The target is a four helix bundle protein.

Target sequence: MSYQKYRVKSPIKSFRDLEVYQKTIELSNGITTLPFLKGEEFEKDCEEIKAAAEKIPKLIAEAYGDRFDSHELAHKKITHAVSLSANMITKIDLLREKFSGNKEEKEELDKLLTKYQAQKRKILNLRSAWVRIAEMYPDKKKQN

Starting minibinder sequence: MTIVEEFKEVLKEFRKVVQKEFEKSGKKDDVLNIFLGMIDYFLENADDDISKDMFLKFVEHIYQLGKDNSDLSPDIEIYSEKVKEFVERLKQ

In silico complex, binder last:
């Protein structure tokens, strides 16, 4: 059975149409506007968080591109996005412990953590759905 | 009549509920998109010649997709439980 056949009427034409891609882009942009993460004492931590935040949507996009050609590569890239999300959540949580800003700034960090935790769950659900495709439909490349 | 045709009737109704939630997402939720695609493929291509192992595997996958999204709608939960009954029947 061809994997392509149950995609016939998909309105999702590219990775740019994916909700999870759009949300992680939005969150990445939000990080760059947090002034208290730009303090000198937090500079390296913020660079690491920003790098991870920018890489997550790229990995989602690449994994989406690979999903029909190599389930193994897609799974690796989406799992890497999960791992970066988990690491970033931990780093932000640790920064929150060091953070001595006002209540509003601390609440913004809490909101960011909650939003990334929600996106990590959605990325996990997407990976789970792709595993089910892979179990039903072997890699198309090997069947040519 | 056959268990495959019985399951197809449940899938037709399940599809309506999943489609409704997909549209609420602005047609941007790829998990629901995959869910619809798997339902459509089975409805269009599966018949009584399907192996028991492949049929059980498909029914289990539909059940899990439903459970993963049951927080979106009580109807998704209801149809997920109907699919679970088929999992149990096929394991006998």
């Amino acid at each position: 059975m061809s994997y392509q056949k149950y995609r016939v009427k998909s309105p999702i034409k590219s990775f740019r149409d994916l909700e999870v891609y759009q949300k992680t882009i939005e969150l990445s942009n939000g990080i760059t506007t947090l002034p208290f993460l730009k303090g000198e004492e937090f500079e390296k931590d913020c660079e690491e968080i920003k790098a991870a935040a920018e890489k997550i949507p790229k990995l989602i996009a690449e994994a989406y591109g690979d999903r029909f050609d190599s389930h193994e590569l897609a799974h690796k890239k989406i799992t890497h996005a999960v791992s970066l999300s988990a690491n970033m959540i931990t780093k932000i949580d640790l920064l929150r412990e060091k953070f001595s800003g006002n209540k509003e700034e601390k609440e913004e960090l809490d909101k960011l953590l909650t939003k990334y935790q929600a996106q990590k769950r959605k990325i996990l659900n997407l990976r789970s759905a792709w595993v089910r495709i892979a179990e039903m439909y072997p890699d198309k490349k090997k069947q040519n | 009549m056959t268990i495959v045709e019985e399951f197809k009737e449940v899938l037709k109704e399940f599809r309506k509920v999943v489609q409704k939630e997909f549209e609420k997402s602005g047609k941007k939720d790829d998990v629901l998109n995959i869910f619809l695609g798997m339902i459509d493929y089975f409805l269009e291509n599966a018949d009584d010649d399907i192996s028991k192992d492949m049929f059980l595997k498909f029914v289990e996958h539909i059940y899990q997709l439903g459970k993963d999204n049951s927080d979106l709608s009580p109807d998704i939960e209801i149809y997920s439980e109907k699919v679970k009954e088929f999992v149990e029947r096929l394991k006998q």

All structures and binding effects described here are computed, not measured.

The first candidate, N33M, is predicted to be highly detrimental relative to the starting design, which serves as the template. Asn33, on binder helix 2, hydrogen-bonds to target Ser10 and rests against target Ile12. With methionine, the binder has no reliably modelled position, possibly because the new side chain cannot replace the amide's hydrogen bond.

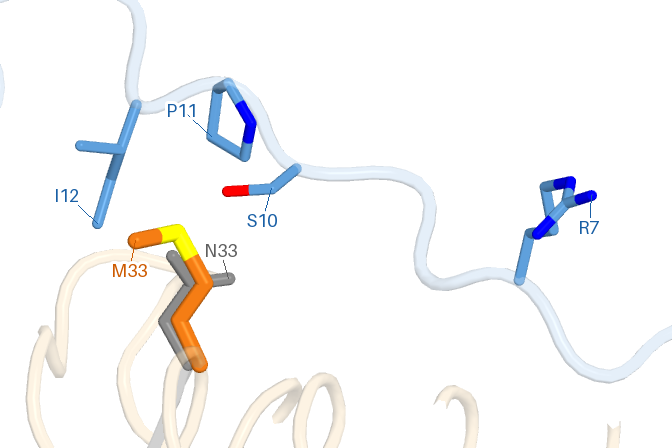
N33M, with the old side chain in gray, the new one in orange, and target Arg7, Ser10, Pro11 and Ile12 in blue. These views use one predicted model apiece and draw its polar contacts as dashes; the text counts only contacts that most of the models share.

If I34R is introduced, the prediction is a severe impairment of binding. Ile34, on binder helix 2, lies against target Ala129 and Ile133. The candidate yields no dependable complex, but this nonpolar patch is probably a poor place for a long, charged side chain.

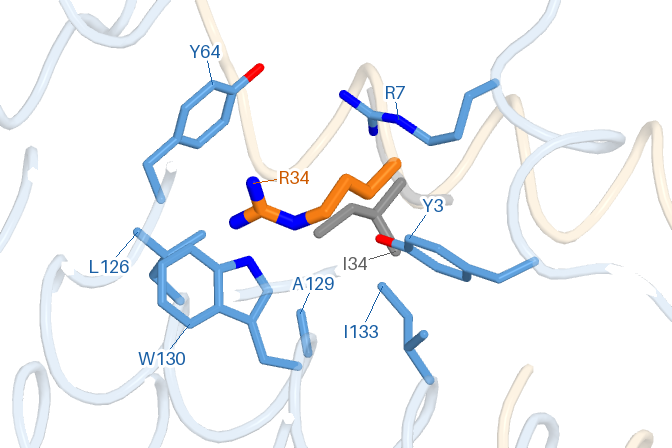
I34R overlaid on the template's pose, near target Leu126, Ala129, Trp130 and Ile133.

Candidate N33G registers as a large computed regression from the template. Glycine removes the side chain that meets target Ser10 and Ile12, and the binding mode becomes uncertain. It may also loosen binder helix 2.

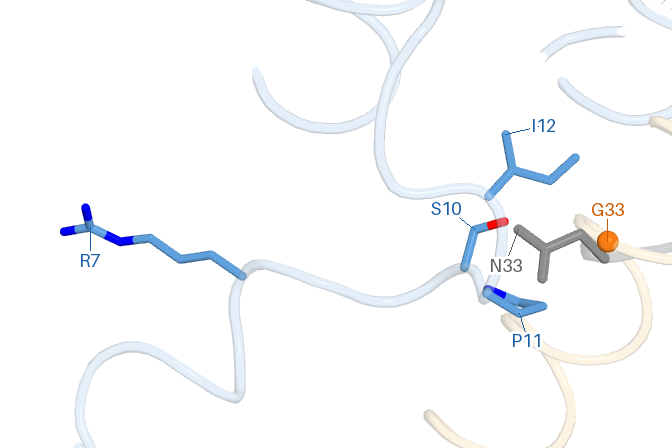
N33G beside target Arg7, Ser10, Pro11 and Ile12.

Taken together, M38F and D71E amount to a predicted gain for binding. On binder helix 2, Met38 only grazes target Met136, whereas Phe38 packs against target Tyr6, Arg132, Ile133 and Met136. On binder helix 3, Asp71 has no lasting partner, while the longer Glu71 forms a salt bridge with target Arg121. Nearby, binder Asn33 gains a hydrogen bond to the backbone of target Val8. Either the broader packing or the charge pair could account for the gain, and both mutations enter the template.

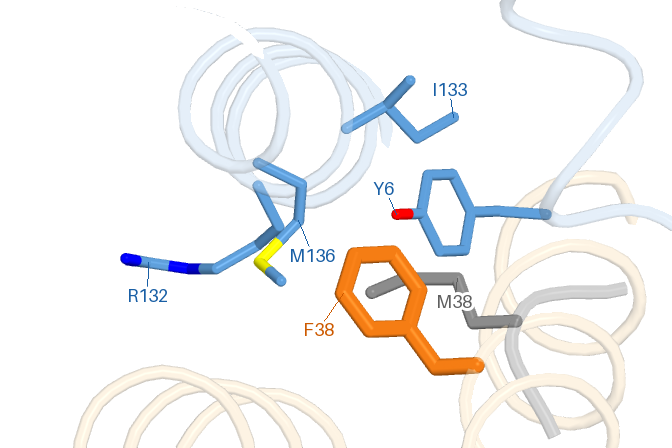
M38F with target Tyr6, Arg132, Ile133 and Met136.

Swapping in N33A leaves a binder that is expected to be much weaker. In the template, binder Asn33 contacts target Arg7 and Val8 and bonds to the latter's backbone; with alanine, no convincing arrangement emerges. Since alanine suits a helix, the missing amide is the likeliest common cause for all three substitutions here.

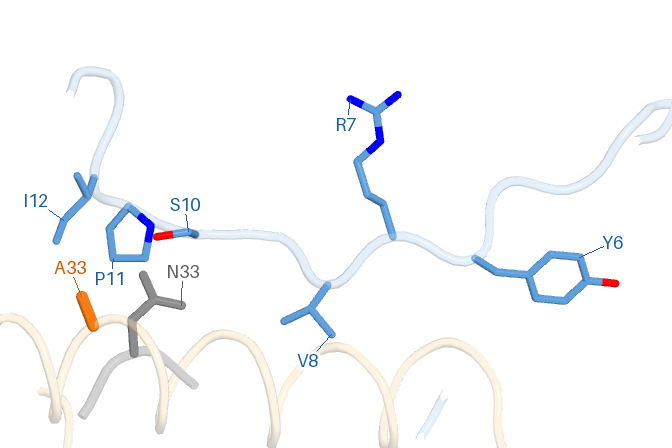
N33A near target Arg7, Val8, Ser10 and Ile12.

For the K28M variant, the computed verdict is strongly detrimental. Lys28, in a binder loop, lies against target Asp17 and Glu19 and shares a backbone hydrogen bond with Glu19. The candidate cannot be placed with confidence. Methionine could keep that backbone bond, which suggests that the positive charge beside two acidic residues matters.

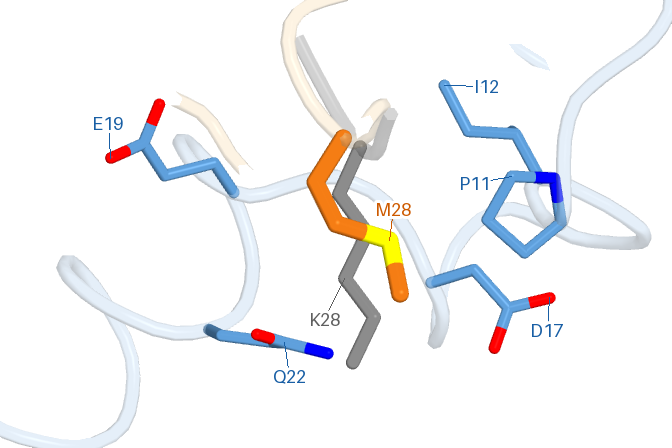
K28M with target Asp17, Glu19 and Gln22.

If Y41N is introduced, binding is predicted to improve. Tyr41, on binder helix 2, leans on target Lys5 and Tyr6, while Asn41 hydrogen-bonds to target Tyr137 and the backbone of target Tyr3. A compact amide seems to suit these loops better than a bulky ring. Binder Asp30 loses its salt bridge to target Arg7 as neighboring contacts shift. Y41N is carried forward.

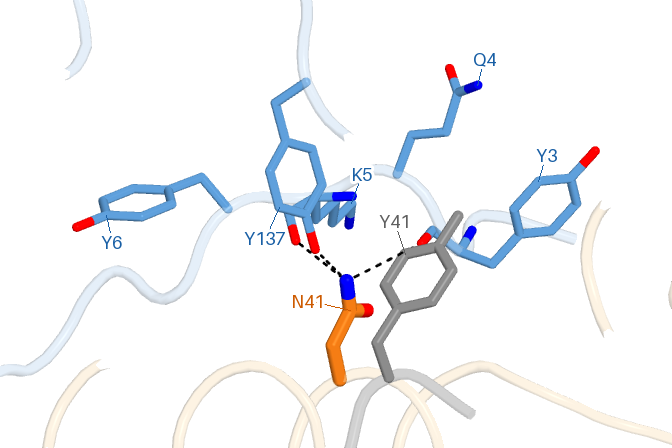
Y41N among target Tyr3, Lys5, Tyr6 and Tyr137.

Candidate H61D is a modelled regression from the template. His61, on binder helix 3, spans target Arg132, Glu135 and Met136. Aspartate forms a salt bridge with Arg132 but gives up Met136 and brings a negative charge close to Glu135. Repulsion and reduced packing plausibly outweigh the new ion pair.

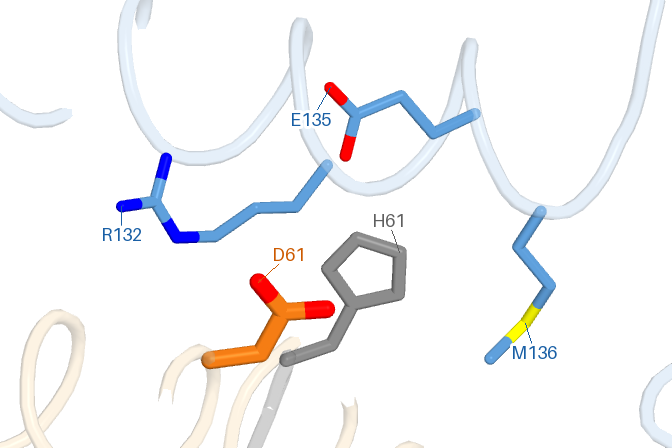
H61D facing target Arg132, Glu135 and Met136.

The pairing of G37N and D49G reads as a gain in predicted binding. Gly37, on binder helix 2, makes no persistent contact, whereas Asn37 meets target Tyr6 and hydrogen-bonds to the backbone of target Lys9. Binder Asn41 also gains a bond to the backbone of target Arg7, while losing that to target Tyr137. Binder loop position 49 has no regular partner before or after. The contacts point to Asn37, although its effect is not isolated, and the template takes both mutations.

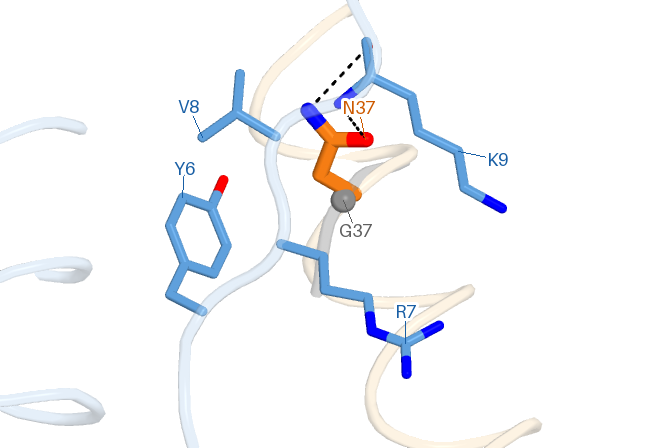
G37N alongside target Tyr6, Arg7, Val8 and Lys9.

With L65Y swapped in, the binder ends up weaker in the prediction. Leu65, on binder helix 3, touches target Arg132. Tyrosine keeps this contact and adds a hydrogen bond to the backbone of target Ala129. However, binder Val31 leaves Ala129, and binder Asn37 and Phe38 leave target Tyr6, so the larger ring may displace helix 2.

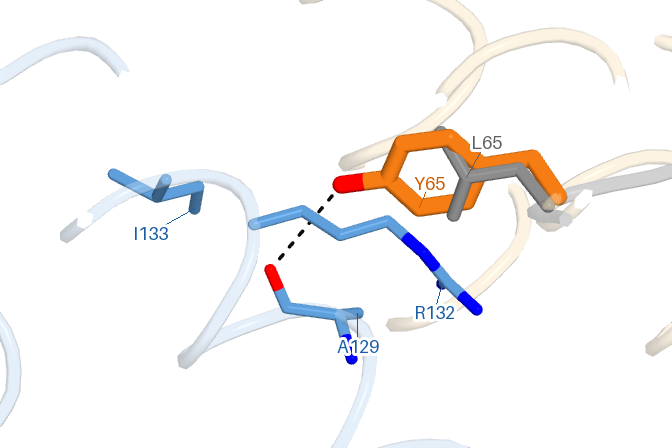
L65Y with target Ala129, Arg132 and Ile133.

The D30A variant is computed to be beneficial. Asp30, on binder helix 2, presses a carboxylate against target Ile12, Leu18 and Leu126, which alanine only brushes. The gain probably comes from no longer burying a charge among hydrophobic side chains. Binder Asn33 also acquires a hydrogen bond to the backbone of target Lys9. This candidate becomes the template.

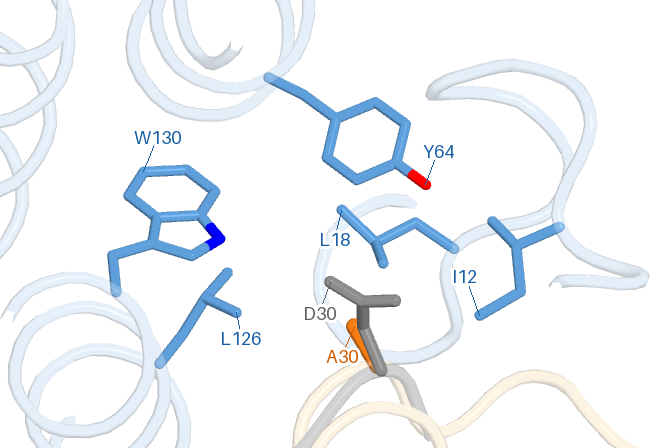
D30A near target Ile12, Leu18, Leu126 and Trp130.

If Q64E is introduced, essentially no change in binding is expected. At this site on binder helix 3, both glutamine and glutamate lie against target Arg132, and the added charge produces no salt bridge. Elsewhere, binder Glu44 loses its ion pair with target Arg7. The template keeps Gln64.

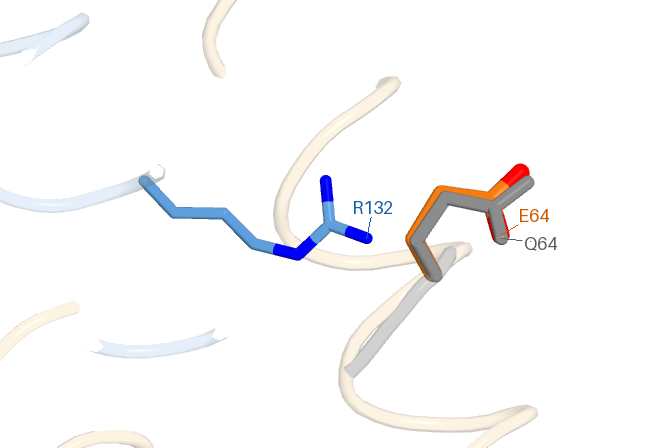
Q64E beside target Arg132.

The candidate combining V31A and D47G is predicted to be about level with the template. Val31, on binder helix 2, touches target Asn125 and Leu126, while alanine reaches only Asn125. New hydrogen bonds from binder Asp68 and Asn69 to target Ser128 and Asn125, respectively, may compensate. Binder loop position 47 makes no sustained contact in either form. Neither mutation is retained.

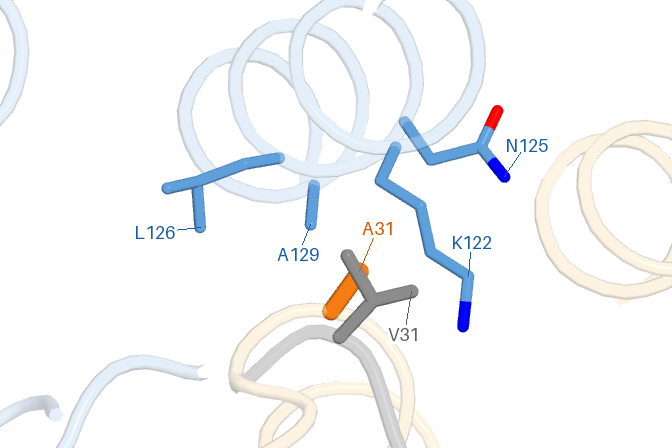
V31A with target Lys122, Asn125, Leu126 and Ala129.

Together, N41Y and M54E represent a large predicted loss for binding. Restoring tyrosine at binder position 41 trades contacts with target Tyr6 and Arg7, including the backbone hydrogen bond, for packing against target Tyr137. On binder helix 3, Met54 lies against target Tyr3 and Met136, but glutamate holds on to neither. The reversal agrees with the earlier preference for asparagine, though lost nonpolar packing may contribute too.

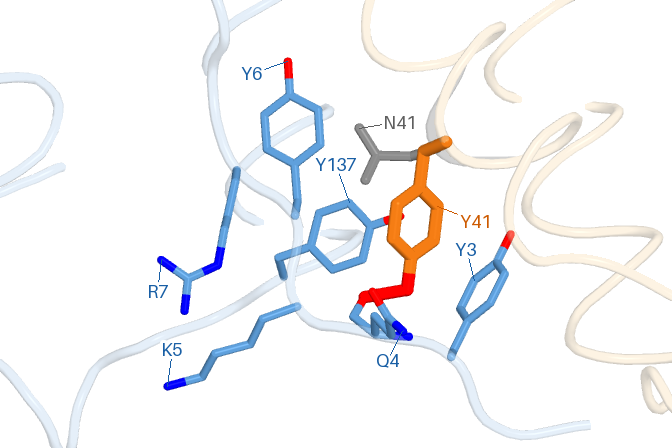
N41Y among target Tyr3, Tyr6, Arg7 and Tyr137.

Swapping in N37Y and M54I gives a binder that is modelled as weaker. Binder Tyr37 turns to target Ile133 and Tyr137, abandoning the asparagine's contacts with target Tyr6 and Lys9, and binder Asn33 and Asn41 also lose their bonds to the target backbone. Binder Ile54 loses target Tyr3 and scarcely reaches target Met136. Either the disrupted hydrogen bonds or the thinner packing could be responsible.

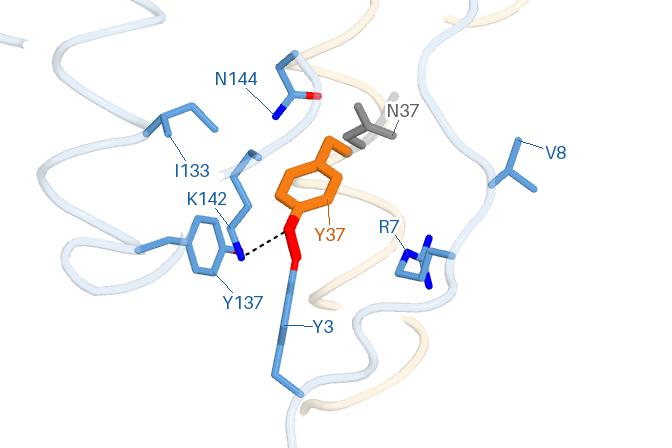
N37Y near target Arg7, Val8, Ile133 and Tyr137.

For N37L alone, the predicted effect is highly detrimental. Leucine touches target Val8 but cannot make the side-chain hydrogen bond from binder Asn37 to the backbone of target Lys9. Binder Asn33 loses its own bond to Lys9, and binder Asp29 its salt bridge with target Lys122. Because leucine and asparagine are similar in size, polarity appears to be what this position needs.

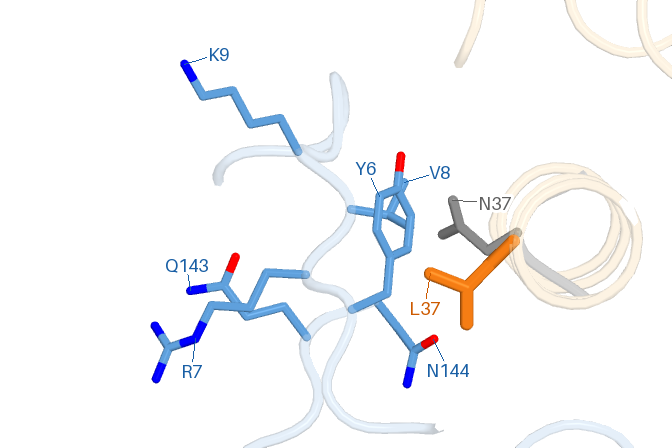
N37L alongside target Tyr6, Arg7, Val8 and Lys9.

If K27F and K57F are introduced, the computed outcome is a severe impairment. Binder loop residue Lys27 rests on target Pro11. Lys57, on binder helix 3, lies along target Glu135 and Met136 and hydrogen-bonds to the Glu135 backbone. Rigid, nonpolar rings may fit poorly where flexible lysines sit, but there is no trustworthy complex to explain the loss or assign it to either mutation.

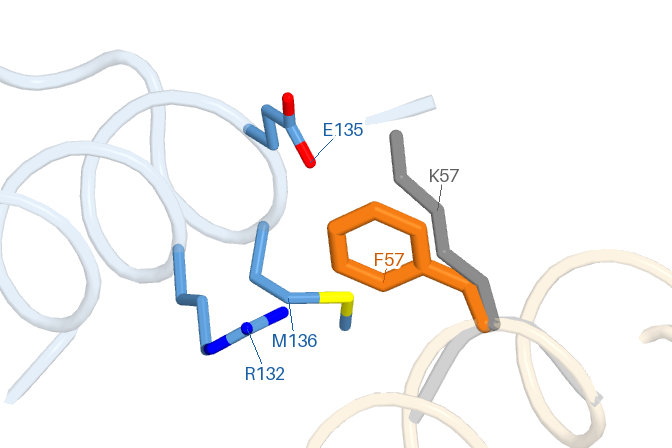
K57F overlaid on the template's pose, with target Arg132, Glu135 and Met136.

The best design overall carries D30A, G37N, M38F, Y41N, D49G and D71E. It is predicted to bind far better than the starting design, and its interface is modelled with confidence.

Final sequence: MTIVEEFKEVLKEFRKVVQKEFEKSGKKDAVLNIFLNFIDNFLENADDGISKDMFLKFVEHIYQLGKDNSELSPDIEIYSEKVKEFVERLKQ

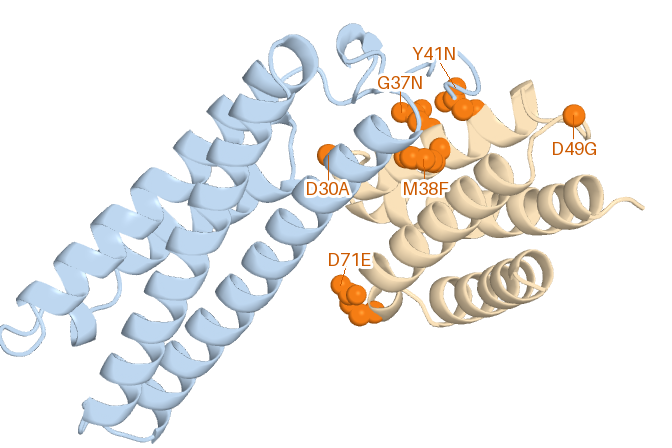
The final complex, with the target in pale blue, the binder in pale orange, and side chains that differ from the start as orange spheres.

The predictions favor a binder whose helix 2 presents asparagines at positions 33, 37 and 41 to the target loop running from Tyr6 to Ser10, where their amides can bond to the backbone. They favor nonpolar side chains, namely binder Ile34, Phe38, Met54 and Phe58, over target Ala129, Ile133 and Met136, and a small, uncharged residue at binder position 30. Around this core, the preferred design keeps binder Lys28 beside target Asp17 and Glu19, and binder His61 and Leu65 against target Arg132. It also retains binder Lys27 and Lys57 and pairs binder Glu71 with target Arg121, although the evidence for these, as for Phe38 and Met54, comes only from paired mutations.

The predictions disfavor replacing the three asparagines, placing charge against the target's hydrophobic patches, neutralizing binder Lys28, putting aspartate next to target Glu135, or enlarging binder Leu65 to tyrosine. An added hydrogen bond or salt bridge need not improve predicted binding when it comes at the cost of existing packing.